# Supplementary Note: Sequence Changes in a Minibinder Against a Helix-Turn-Helix Domain Protein

## Sequences and site

Target, a helix-turn-helix domain-containing protein from Actinomycetes (possibly one domain of it): MTSRQRPSAARPLSLAPSQAAPPALPQRYLSPEDVAALFGVPLETVYQWRRKRTGPPGFRVGRHLRYDPNAVAQWVADQTGEAA

Starting binder, a minibinder of 63 residues: SYEERMRREYEEGGSPPDRRLFRRLWRRLEELRARGRPEYSAEYQVLELILERMYEKARRRLQ

Folding the sequences together gives this model.
Amino acid sequence: MTSRQRPSAARPLSLAPSQAAPPALPQRYLSPEDVAALFGVPLETVYQWRRKRTGPPGFRVGRHLRYDPNAVAQWVADQTGEAA
Amino acid sequence: SYEERMRREYEEGGSPPDRRLFRRLWRRLEELRARGRPEYSAEYQVLELILERMYEKARRRLQ
Repeated sequence: MTSRQRPSAARPLSLAPSQAAPPALPQRYLSPEDVAALFGVPLETVYQWRRKRTGPPGFRVGRHLRYDPNAVAQWVADQTGEAA
Repeated sequence: SYEERMRREYEEGGSPPDRRLFRRLWRRLEELRARGRPEYSAEYQVLELILERMYEKARRRLQ
């Protein structure tokens, strides 16, 4: 008879490219302002996270605080899935 | 649609704090889409990455 529906891997059609292409955009690292906007928190909260080591991992280049998008994304995913 | 399925599945499978975070990030993604040309924004690209990884992790648990 006919082959039945196959549940295909849920791949976002509009959210991600077909493969893990690295970000090649002008801004490779996020600023603290970008992180604040990303999570919808005041900038002061991002600095508080840095002080308390409770937010996404960041690093310094000189006096500038920067965030690797992959590290931020991994950190977020690591916080999830631990059912409350 | 695929996006609707992703959002629904996360709403059913995520803990309350995870669902809240996912919704906030998704709303931010939609805000950036409304501004046009979101694909050039590093913020947009990282949001897609975050949402994808959150969903992939949740799917493994839900399956």

Helix-turn-helix domains are best known for binding DNA. The site considered here combines helical target residues, among them Asp34, Ala37, Leu38, Phe39, Pro69, Asn70, Ala73, Val76, Ala77 and Asp78, with loop residues such as Leu25, Pro26, Arg28, Leu30, Thr80 and Gly81. Much of this surface is nonpolar, with a few charged side chains and exposed backbone groups around it.

The starting binder has three helices. Helix 3 supplies most of the contacts: Val46, Leu47, Ile50 and Met54 lie against the target's nonpolar residues, while Lys57 hydrogen-bonds to the backbone of the target's Ala77 and Thr80. Helix 2 adds Asp18, which bonds to the backbone of the target's Gly81, and Arg24, which bonds to the backbone of the target's Phe39. Helix 1 reaches the target's N-terminal stretch through Tyr2, Glu3 and Met6.

Structures and outcomes alike are computed: each variant is judged by how favorable a structure prediction model finds its interface, and nothing is measured. Each trial is compared with the parent sequence, the best design up to that point.

## Trial 1: Glutamate in place of Met54

The binder with glutamate in place of Met54 is predicted to be a weaker hit than the parent sequence, which stays as it is. Met54, on helix 3, lies against the target's Val76 and Thr80. The model does not place the glutamate reliably, so its new contacts cannot be read. A likely reason for the decline is that a charged side chain is a poor substitute for methionine beside nonpolar Val76.

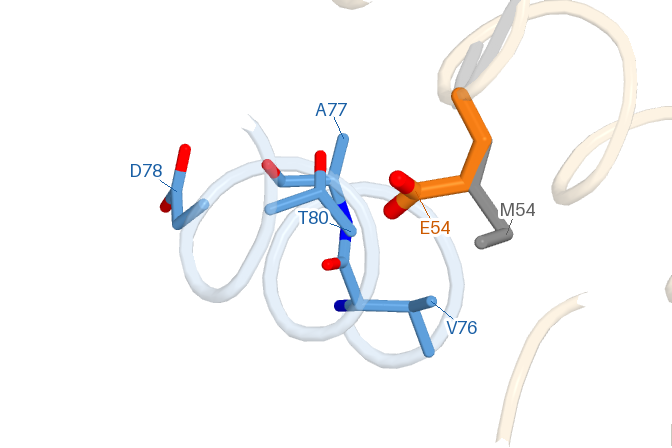
Close-up of glutamate in place of Met54, laid onto the earlier pose, with target residues Val76, Ala77, Asp78 and Thr80. Dashes in these pictures mark polar contacts in a single prediction; only those that persist from model to model count as bonds in the text.

## Trial 2: Methionine in place of Tyr2 and asparagine in place of Arg53

I'd call the pair, methionine in place of Tyr2 and asparagine in place of Arg53, a predicted loser for binding the target, and the parent sequence is kept. Tyr2, on helix 1, packs against the target's Arg11 and Pro12. Arg53, on helix 3, packs against the target's Ala73 and hydrogen-bonds to Gln74. Neither replacement is placed with confidence. Asparagine is shorter than arginine and lacks its charge, which may cost contacts, but the two changes come together and their effects cannot be separated.

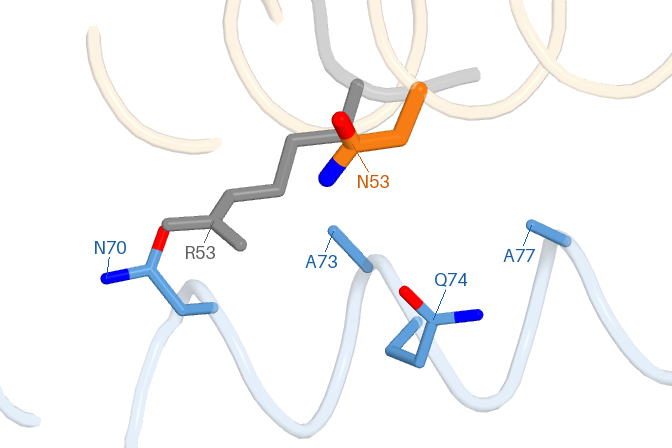
Close-up of asparagine in place of Arg53, with target residues Asn70, Ala73, Gln74 and Ala77.

## Trial 3: Phenylalanine in place of Leu25

Phenylalanine in place of Leu25 appears to boost predicted binding by a large margin, and it is carried into the parent sequence. Leu25, on helix 2, makes only slight contact with the target's Leu38. Phenylalanine packs against Leu38, Phe39 and Val76. The likely reason is that its larger aromatic side chain covers more of this nonpolar patch. The binder also shifts on the target, and Tyr2 and Met6 of helix 1 lose their contacts with the target's Arg11, Pro12 and Leu15. The predicted gain therefore comes despite a reduced role for helix 1.

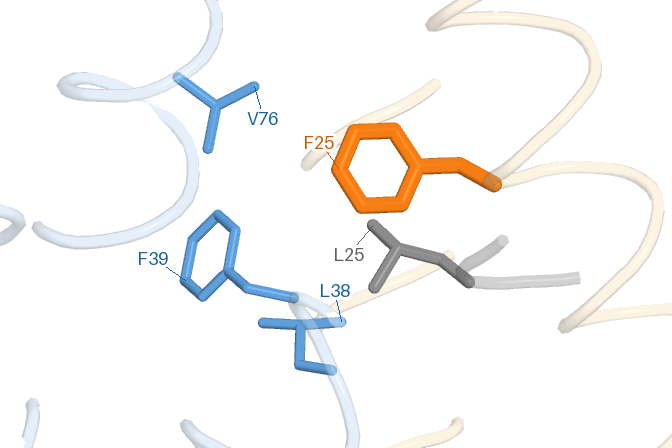
Close-up of phenylalanine in place of Leu25, with target residues Leu38, Phe39 and Val76.

## Trial 4: Leucine in place of Ala42 and alanine in place of Arg53

With leucine in place of Ala42 and alanine in place of Arg53, predicted affinity is improved over the parent sequence, and both changes are carried forward. Both positions are on helix 3. Ala42 only grazes the target's Leu30, whereas leucine packs against it. Arg53 gives up a hydrogen bond to the target's Asn70, but alanine keeps the packing on Ala73. The larger nonpolar side chain at position 42 plausibly helps, although no variant tests it apart from the change at 53. The pose shifts again, and Phe25 loses its contact with the target's Val76, as does Val46 with Val72.

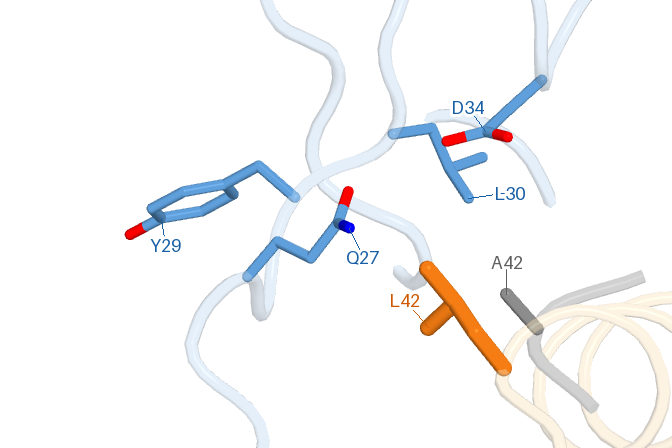
Close-up of leucine in place of Ala42, with target residues Gln27, Tyr29, Leu30 and Asp34.

## Trial 5: Histidine in place of Glu43

Histidine in place of Glu43 is expected to raise affinity for the target, and it joins the parent sequence. Glu43, near the start of helix 3, has no lasting contact with the target. Histidine hydrogen-bonds to the target's Asp34 and packs against both Asp34 and Leu38. A plausible reason is charge: glutamate would repel the acidic Asp34, while histidine can bond to it and also offers an aromatic ring to Leu38. In the shifted pose, the binder's Ile50 no longer packs against Leu38.

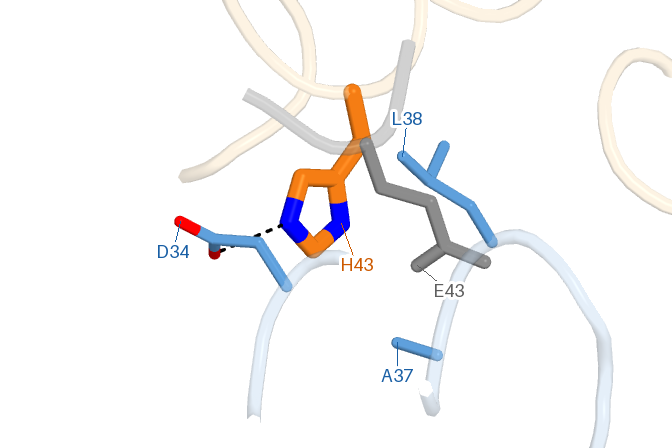
Close-up of histidine in place of Glu43, with the old binder laid onto the new pose and target residues Asp34, Ala37 and Leu38.

## Trial 6: Tryptophan in place of Tyr2

The binder with tryptophan in place of Tyr2 is predicted to be a much weaker hit than the parent sequence, which is retained. Since the shift that came with Phe25, Tyr2 has had no steady contact with the target, and tryptophan finds none either. The one recorded loss is elsewhere, where Leu42 stops packing against the target's Arg28. That seems too little to account for so large a predicted drop, and the contacts leave it unexplained.

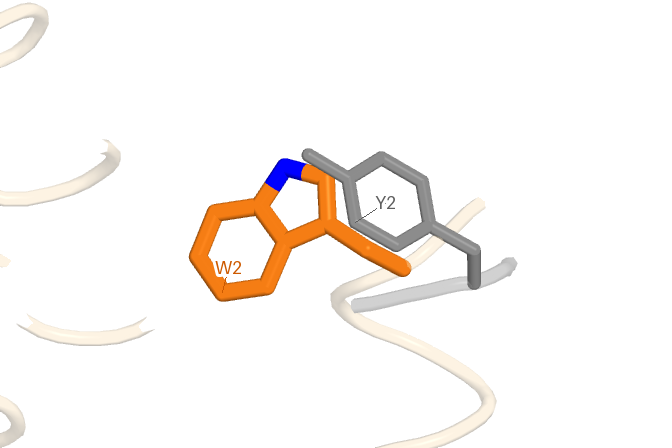
Close-up of tryptophan in place of Tyr2, with the old binder laid onto the new pose; no target residue is close enough to be drawn.

## Trial 7: Aspartate in place of Glu48

I'd call aspartate in place of Glu48 a clear predicted loser for binding the target, and the parent sequence stands. Position 48, on helix 3, has no steady target contact with either residue. The changes appear elsewhere, in a shifted pose. Lys57 exchanges its hydrogen bonds to the backbone of the target's Ala77 and Thr80 for a salt bridge with Asp78, and Asp18 loses its bond to the backbone of Gly81. Aspartate keeps the charge of glutamate but is shorter; how that leads to these distant differences is not clear from the contacts.

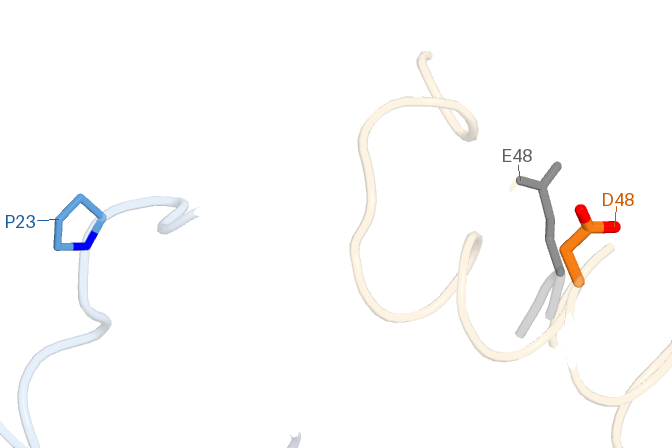
Close-up of aspartate in place of Glu48, with target residue Pro23.

## Trial 8: Tryptophan in place of Met6

Tryptophan in place of Met6 appears to compromise predicted binding severely, so the parent sequence does not change. Met6, on helix 1, has no steady target contact, whereas tryptophan packs against the target's Thr80. The pose moves with it. Lys57 gains a salt bridge with Asp78 and packing on Gly81, but loses its bonds to the backbone of Ala77 and Thr80, and Asp18 loses its bond to the backbone of Gly81. The bulk of tryptophan may disturb this end of the interface, so that one new contact does not make up for the others.

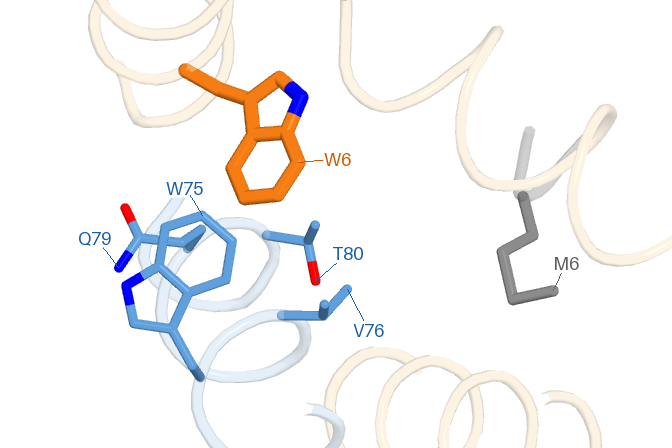
Close-up of tryptophan in place of Met6, with the old binder laid onto the new pose and target residues Trp75, Val76, Gln79 and Thr80.

## Trial 9: Arginine in place of Pro17 and serine in place of Gln45

With arginine in place of Pro17 and serine in place of Gln45, predicted affinity is diminished versus the parent sequence, which is kept. Pro17, on helix 2, makes no steady contact, while arginine hydrogen-bonds to the backbone of the target's Gln79. Gln45, on helix 3, lightly touches the target's Leu25 and Pro26, and the shorter serine loses that touch. The new bond evidently does not secure a better prediction, but the pose shifts and the two changes cannot be judged separately.

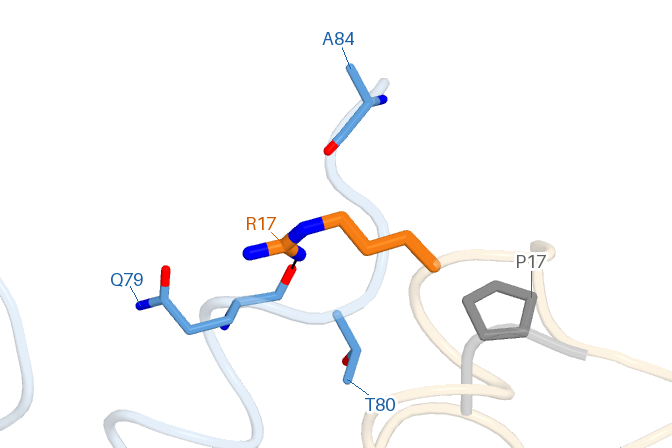
Close-up of arginine in place of Pro17, with target residues Gln79, Thr80 and Ala84.

## Trial 10: Alanine in place of Leu47

Alanine in place of Leu47 is expected to lower affinity for the target substantially, and the parent sequence remains. Leu47, on helix 3, packs against the target's Leu38. The alanine is not placed with confidence, so its contacts are uncertain. The likely reason for the loss is size, since alanine has much less nonpolar surface to offer Leu38.

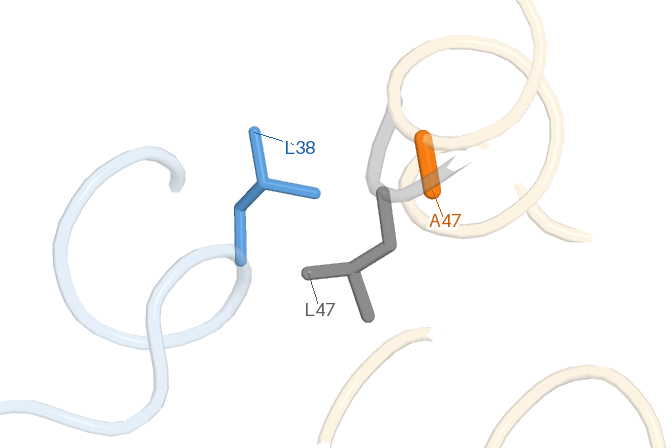
Close-up of alanine in place of Leu47, with target residue Leu38.

## Trial 11: Arginine in place of Pro17 and threonine in place of Leu47

The binder with arginine in place of Pro17 and threonine in place of Leu47 is predicted to be a weaker hit than the parent sequence, which is not replaced. Here arginine at position 17 makes no steady target contact. Threonine at 47 only brushes the target's Leu38, where leucine packs firmly; its smaller, more polar side chain may suit that neighbor less well. Met54 gains packing on the target's Thr80 as the pose shifts. The share of each change remains unknown.

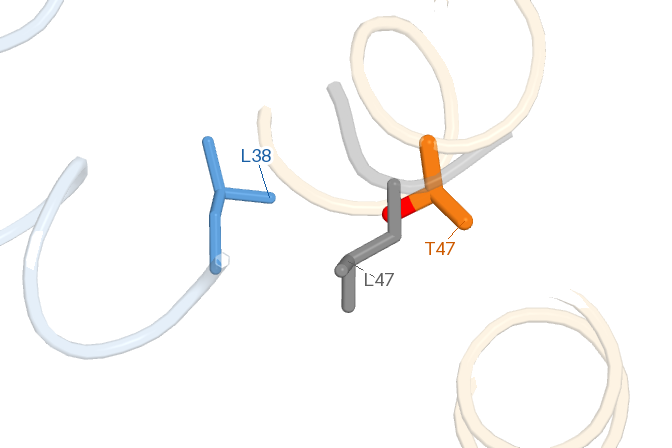
Close-up of threonine in place of Leu47, with target residue Leu38.

## Trial 12: Phenylalanine in place of Met6

I'd call phenylalanine in place of Met6 a strong predicted loser for binding the target, and the parent sequence is unchanged. Neither side chain has a steady contact with the target. Elsewhere, Lys57 gains a salt bridge with the target's Asp78, while Asp18 loses its hydrogen bond to the backbone of Gly81. The lost bond may contribute, but the contacts do not show why a change at position 6 should have so large an effect.

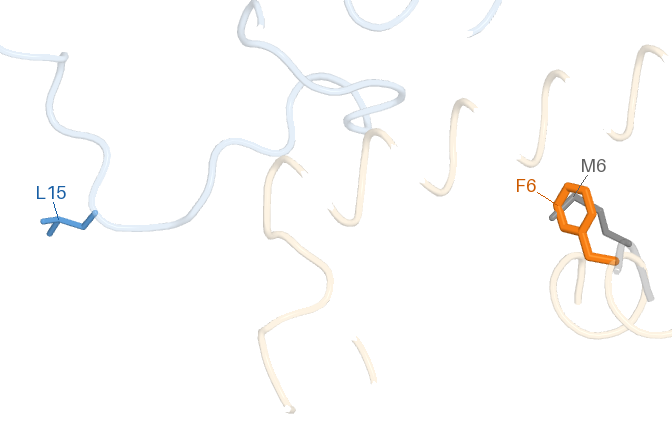
Close-up of phenylalanine in place of Met6, with target residue Leu15.

## Trial 13: Histidine in place of Gly13 and valine in place of Tyr44

Histidine in place of Gly13 together with valine in place of Tyr44 appears to compromise predicted binding heavily, and the parent sequence is retained. Gly13 is on helix 1 and Tyr44 on helix 3, and neither position touches the target steadily before or after. The pose nevertheless shifts. Arg24 loses its bond to the backbone of the target's Phe39, Leu42 its packing on Arg28, and Lys57 its bond to the backbone of Thr80. Met54 gains packing on Thr80, and Lys57 a salt bridge with Asp78. The lost contacts fit the poorer prediction, but which change is responsible cannot be told.

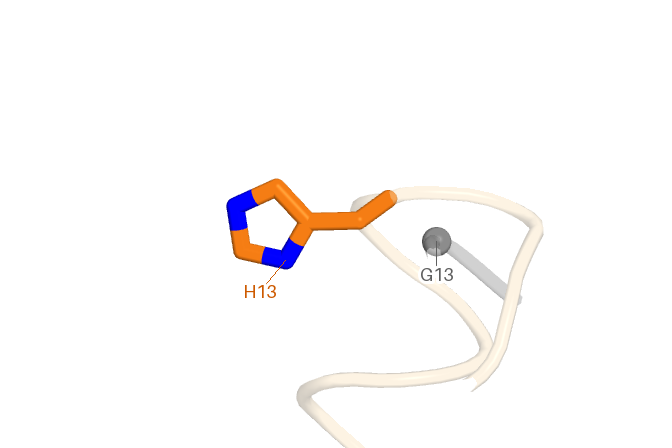
Close-up of histidine in place of Gly13, with the old binder laid onto the new pose; no target residue is close enough to be drawn.

## Trial 14: Valine in place of Leu47 and leucine in place of Glu48

With valine in place of Leu47 and leucine in place of Glu48, predicted affinity is greatly diminished versus the parent sequence, which stays in place. Valine at 47 barely reaches the target's Leu38, plausibly because it is smaller than leucine. Position 48 still makes no steady contact. Leu49 gains packing on the target's Asn70 and Ala73, and Met54 on Ala77. Against this, Asp18 loses its bond to the backbone of Gly81, Lys57 its bond to the backbone of Thr80, and Leu42 its packing on Arg28. The two changes are not tested apart here.

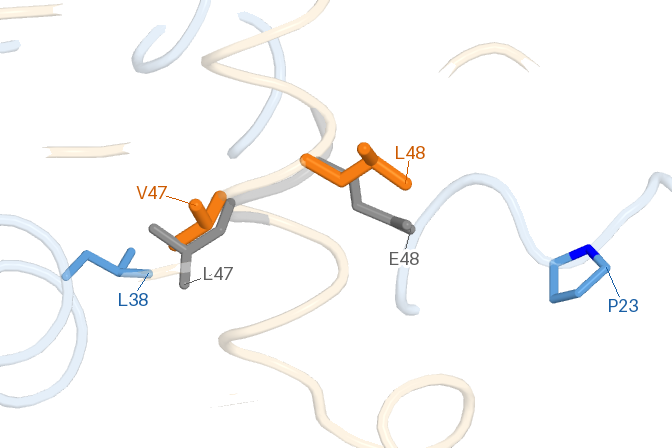
Close-up of valine in place of Leu47 and leucine in place of Glu48, with target residues Pro23 and Leu38.

## Trial 15: Alanine in place of Glu56

Alanine in place of Glu56 is expected to lower affinity for the target by a wide margin, and the parent sequence is kept. Position 56, on helix 3, has no steady target contact with either residue. Around it, Leu49 gains packing on the target's Ala73, Met54 on Thr80, and Lys57 a salt bridge with Asp78. Asp18 loses its bond to the backbone of Gly81, and Lys57 its bond to the backbone of Thr80. The change removes a negative charge, but the contacts do not establish how that matters.

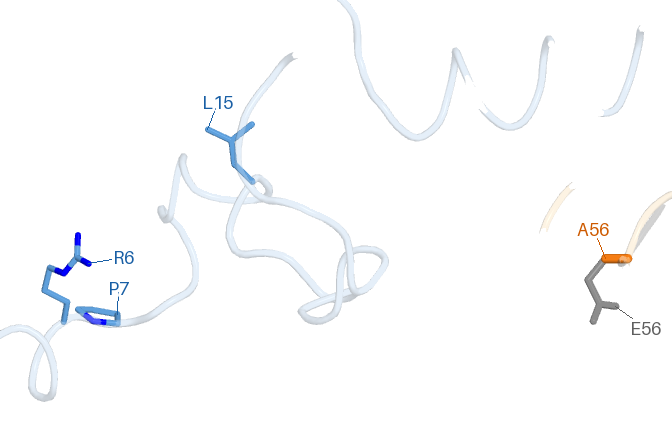
Close-up of alanine in place of Glu56, with target residues Arg6, Pro7 and Leu15.

## Trial 16: Phenylalanine in place of Arg24

The binder with phenylalanine in place of Arg24 is predicted to be a comparable hit to the parent sequence, and the change is not carried forward. Arg24, on helix 2, hydrogen-bonds to the backbone of the target's Phe39. Phenylalanine gives up that bond and packs against Phe39 instead. The likely reading is that nonpolar, aromatic contact roughly offsets the lost polar one.

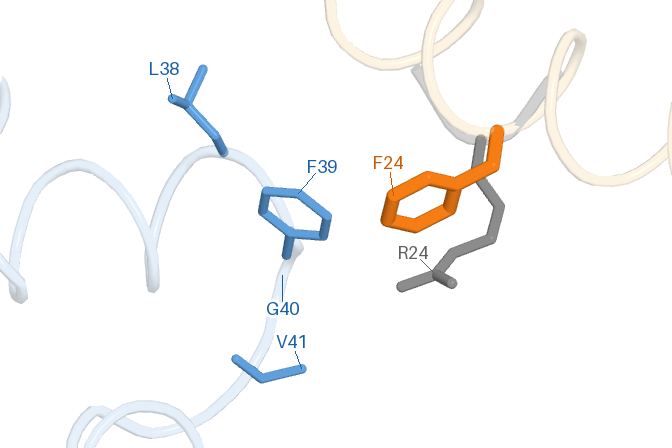
Close-up of phenylalanine in place of Arg24, with target residues Leu38, Phe39, Gly40 and Val41.

## Trial 17: Aspartate in place of Tyr55

I'd call aspartate in place of Tyr55 a marked predicted loser for binding the target, and the parent sequence holds. Tyr55, on helix 3, has no steady contact with the target, and the aspartate is not placed with confidence. Aspartate is smaller, charged and without an aromatic ring, but the contacts do not show which of these differences matters.

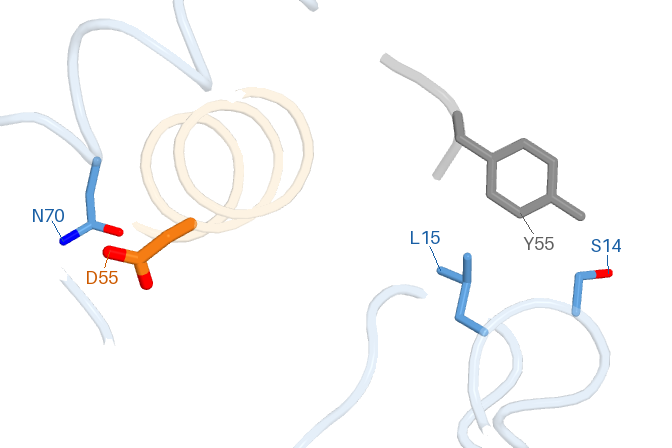
Close-up of aspartate in place of Tyr55, laid onto the earlier pose, with target residues Ser14, Leu15 and Asn70.

## Final design

The best design overall is the parent sequence as it stands after Trial 5. It carries phenylalanine at 25, leucine at 42, histidine at 43 and alanine at 53, and its predicted binding is far better than that of the starting binder.

Final binder: SYEERMRREYEEGGSPPDRRLFRRFWRRLEELRARGRPEYSLHYQVLELILEAMYEKARRRLQ

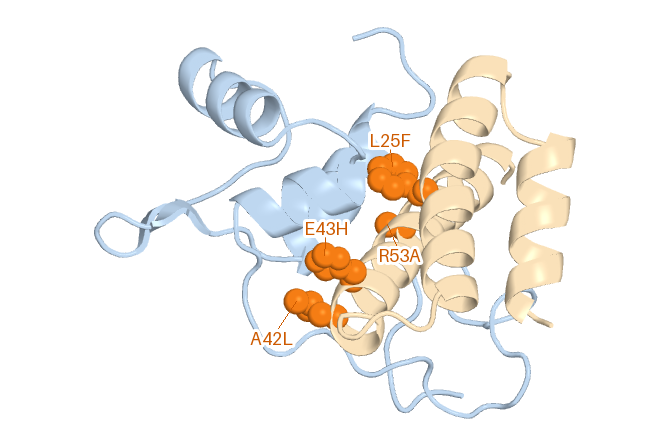
The whole final complex, with the target in pale blue, the binder in pale orange, and the side chains that differ from the start as orange spheres.

## What this target wants from a binder

The predictions favor a binder whose third helix lies along the target's nonpolar surface, with support from helix 2. Position 25 wants a large aromatic side chain against the target's Leu38, Phe39 and Val76. Position 47 wants leucine against Leu38: alanine alone is predicted to be far worse, and threonine and valine also fare poorly, though each was tried with a second change. Position 54 favors methionine over a charged glutamate beside Val76.

At position 43, histidine suits the acidic Asp34 and neighboring Leu38 better than glutamate does. Leucine at 42 and alanine at 53 are favored as a pair, with their separate contributions unknown. Position 24 is more tolerant, since arginine and phenylalanine are predicted to perform alike.

The polar contacts at the edge also deserve care. In the final design, Asp18 bonds to the backbone of Gly81, and Lys57 to that of Ala77 and Thr80. Several of the much weaker variants lose some of these bonds, often while Lys57 forms a salt bridge with Asp78. This is an association, not a demonstrated cause.

Finally, a residue without a target contact is not necessarily free to change. The predictions disfavor tryptophan at 2, tryptophan or phenylalanine at 6, aspartate at 48, alanine at 56 and aspartate at 55, mostly for reasons the contacts leave open. The evidence at 13, 17, 44 and 45 comes only from paired changes and supports no firm rule. The predictions therefore favor filling the nonpolar patch, matching Asp34 with a suitable partner, and avoiding both smaller side chains at 47 and casual changes at positions that seem idle.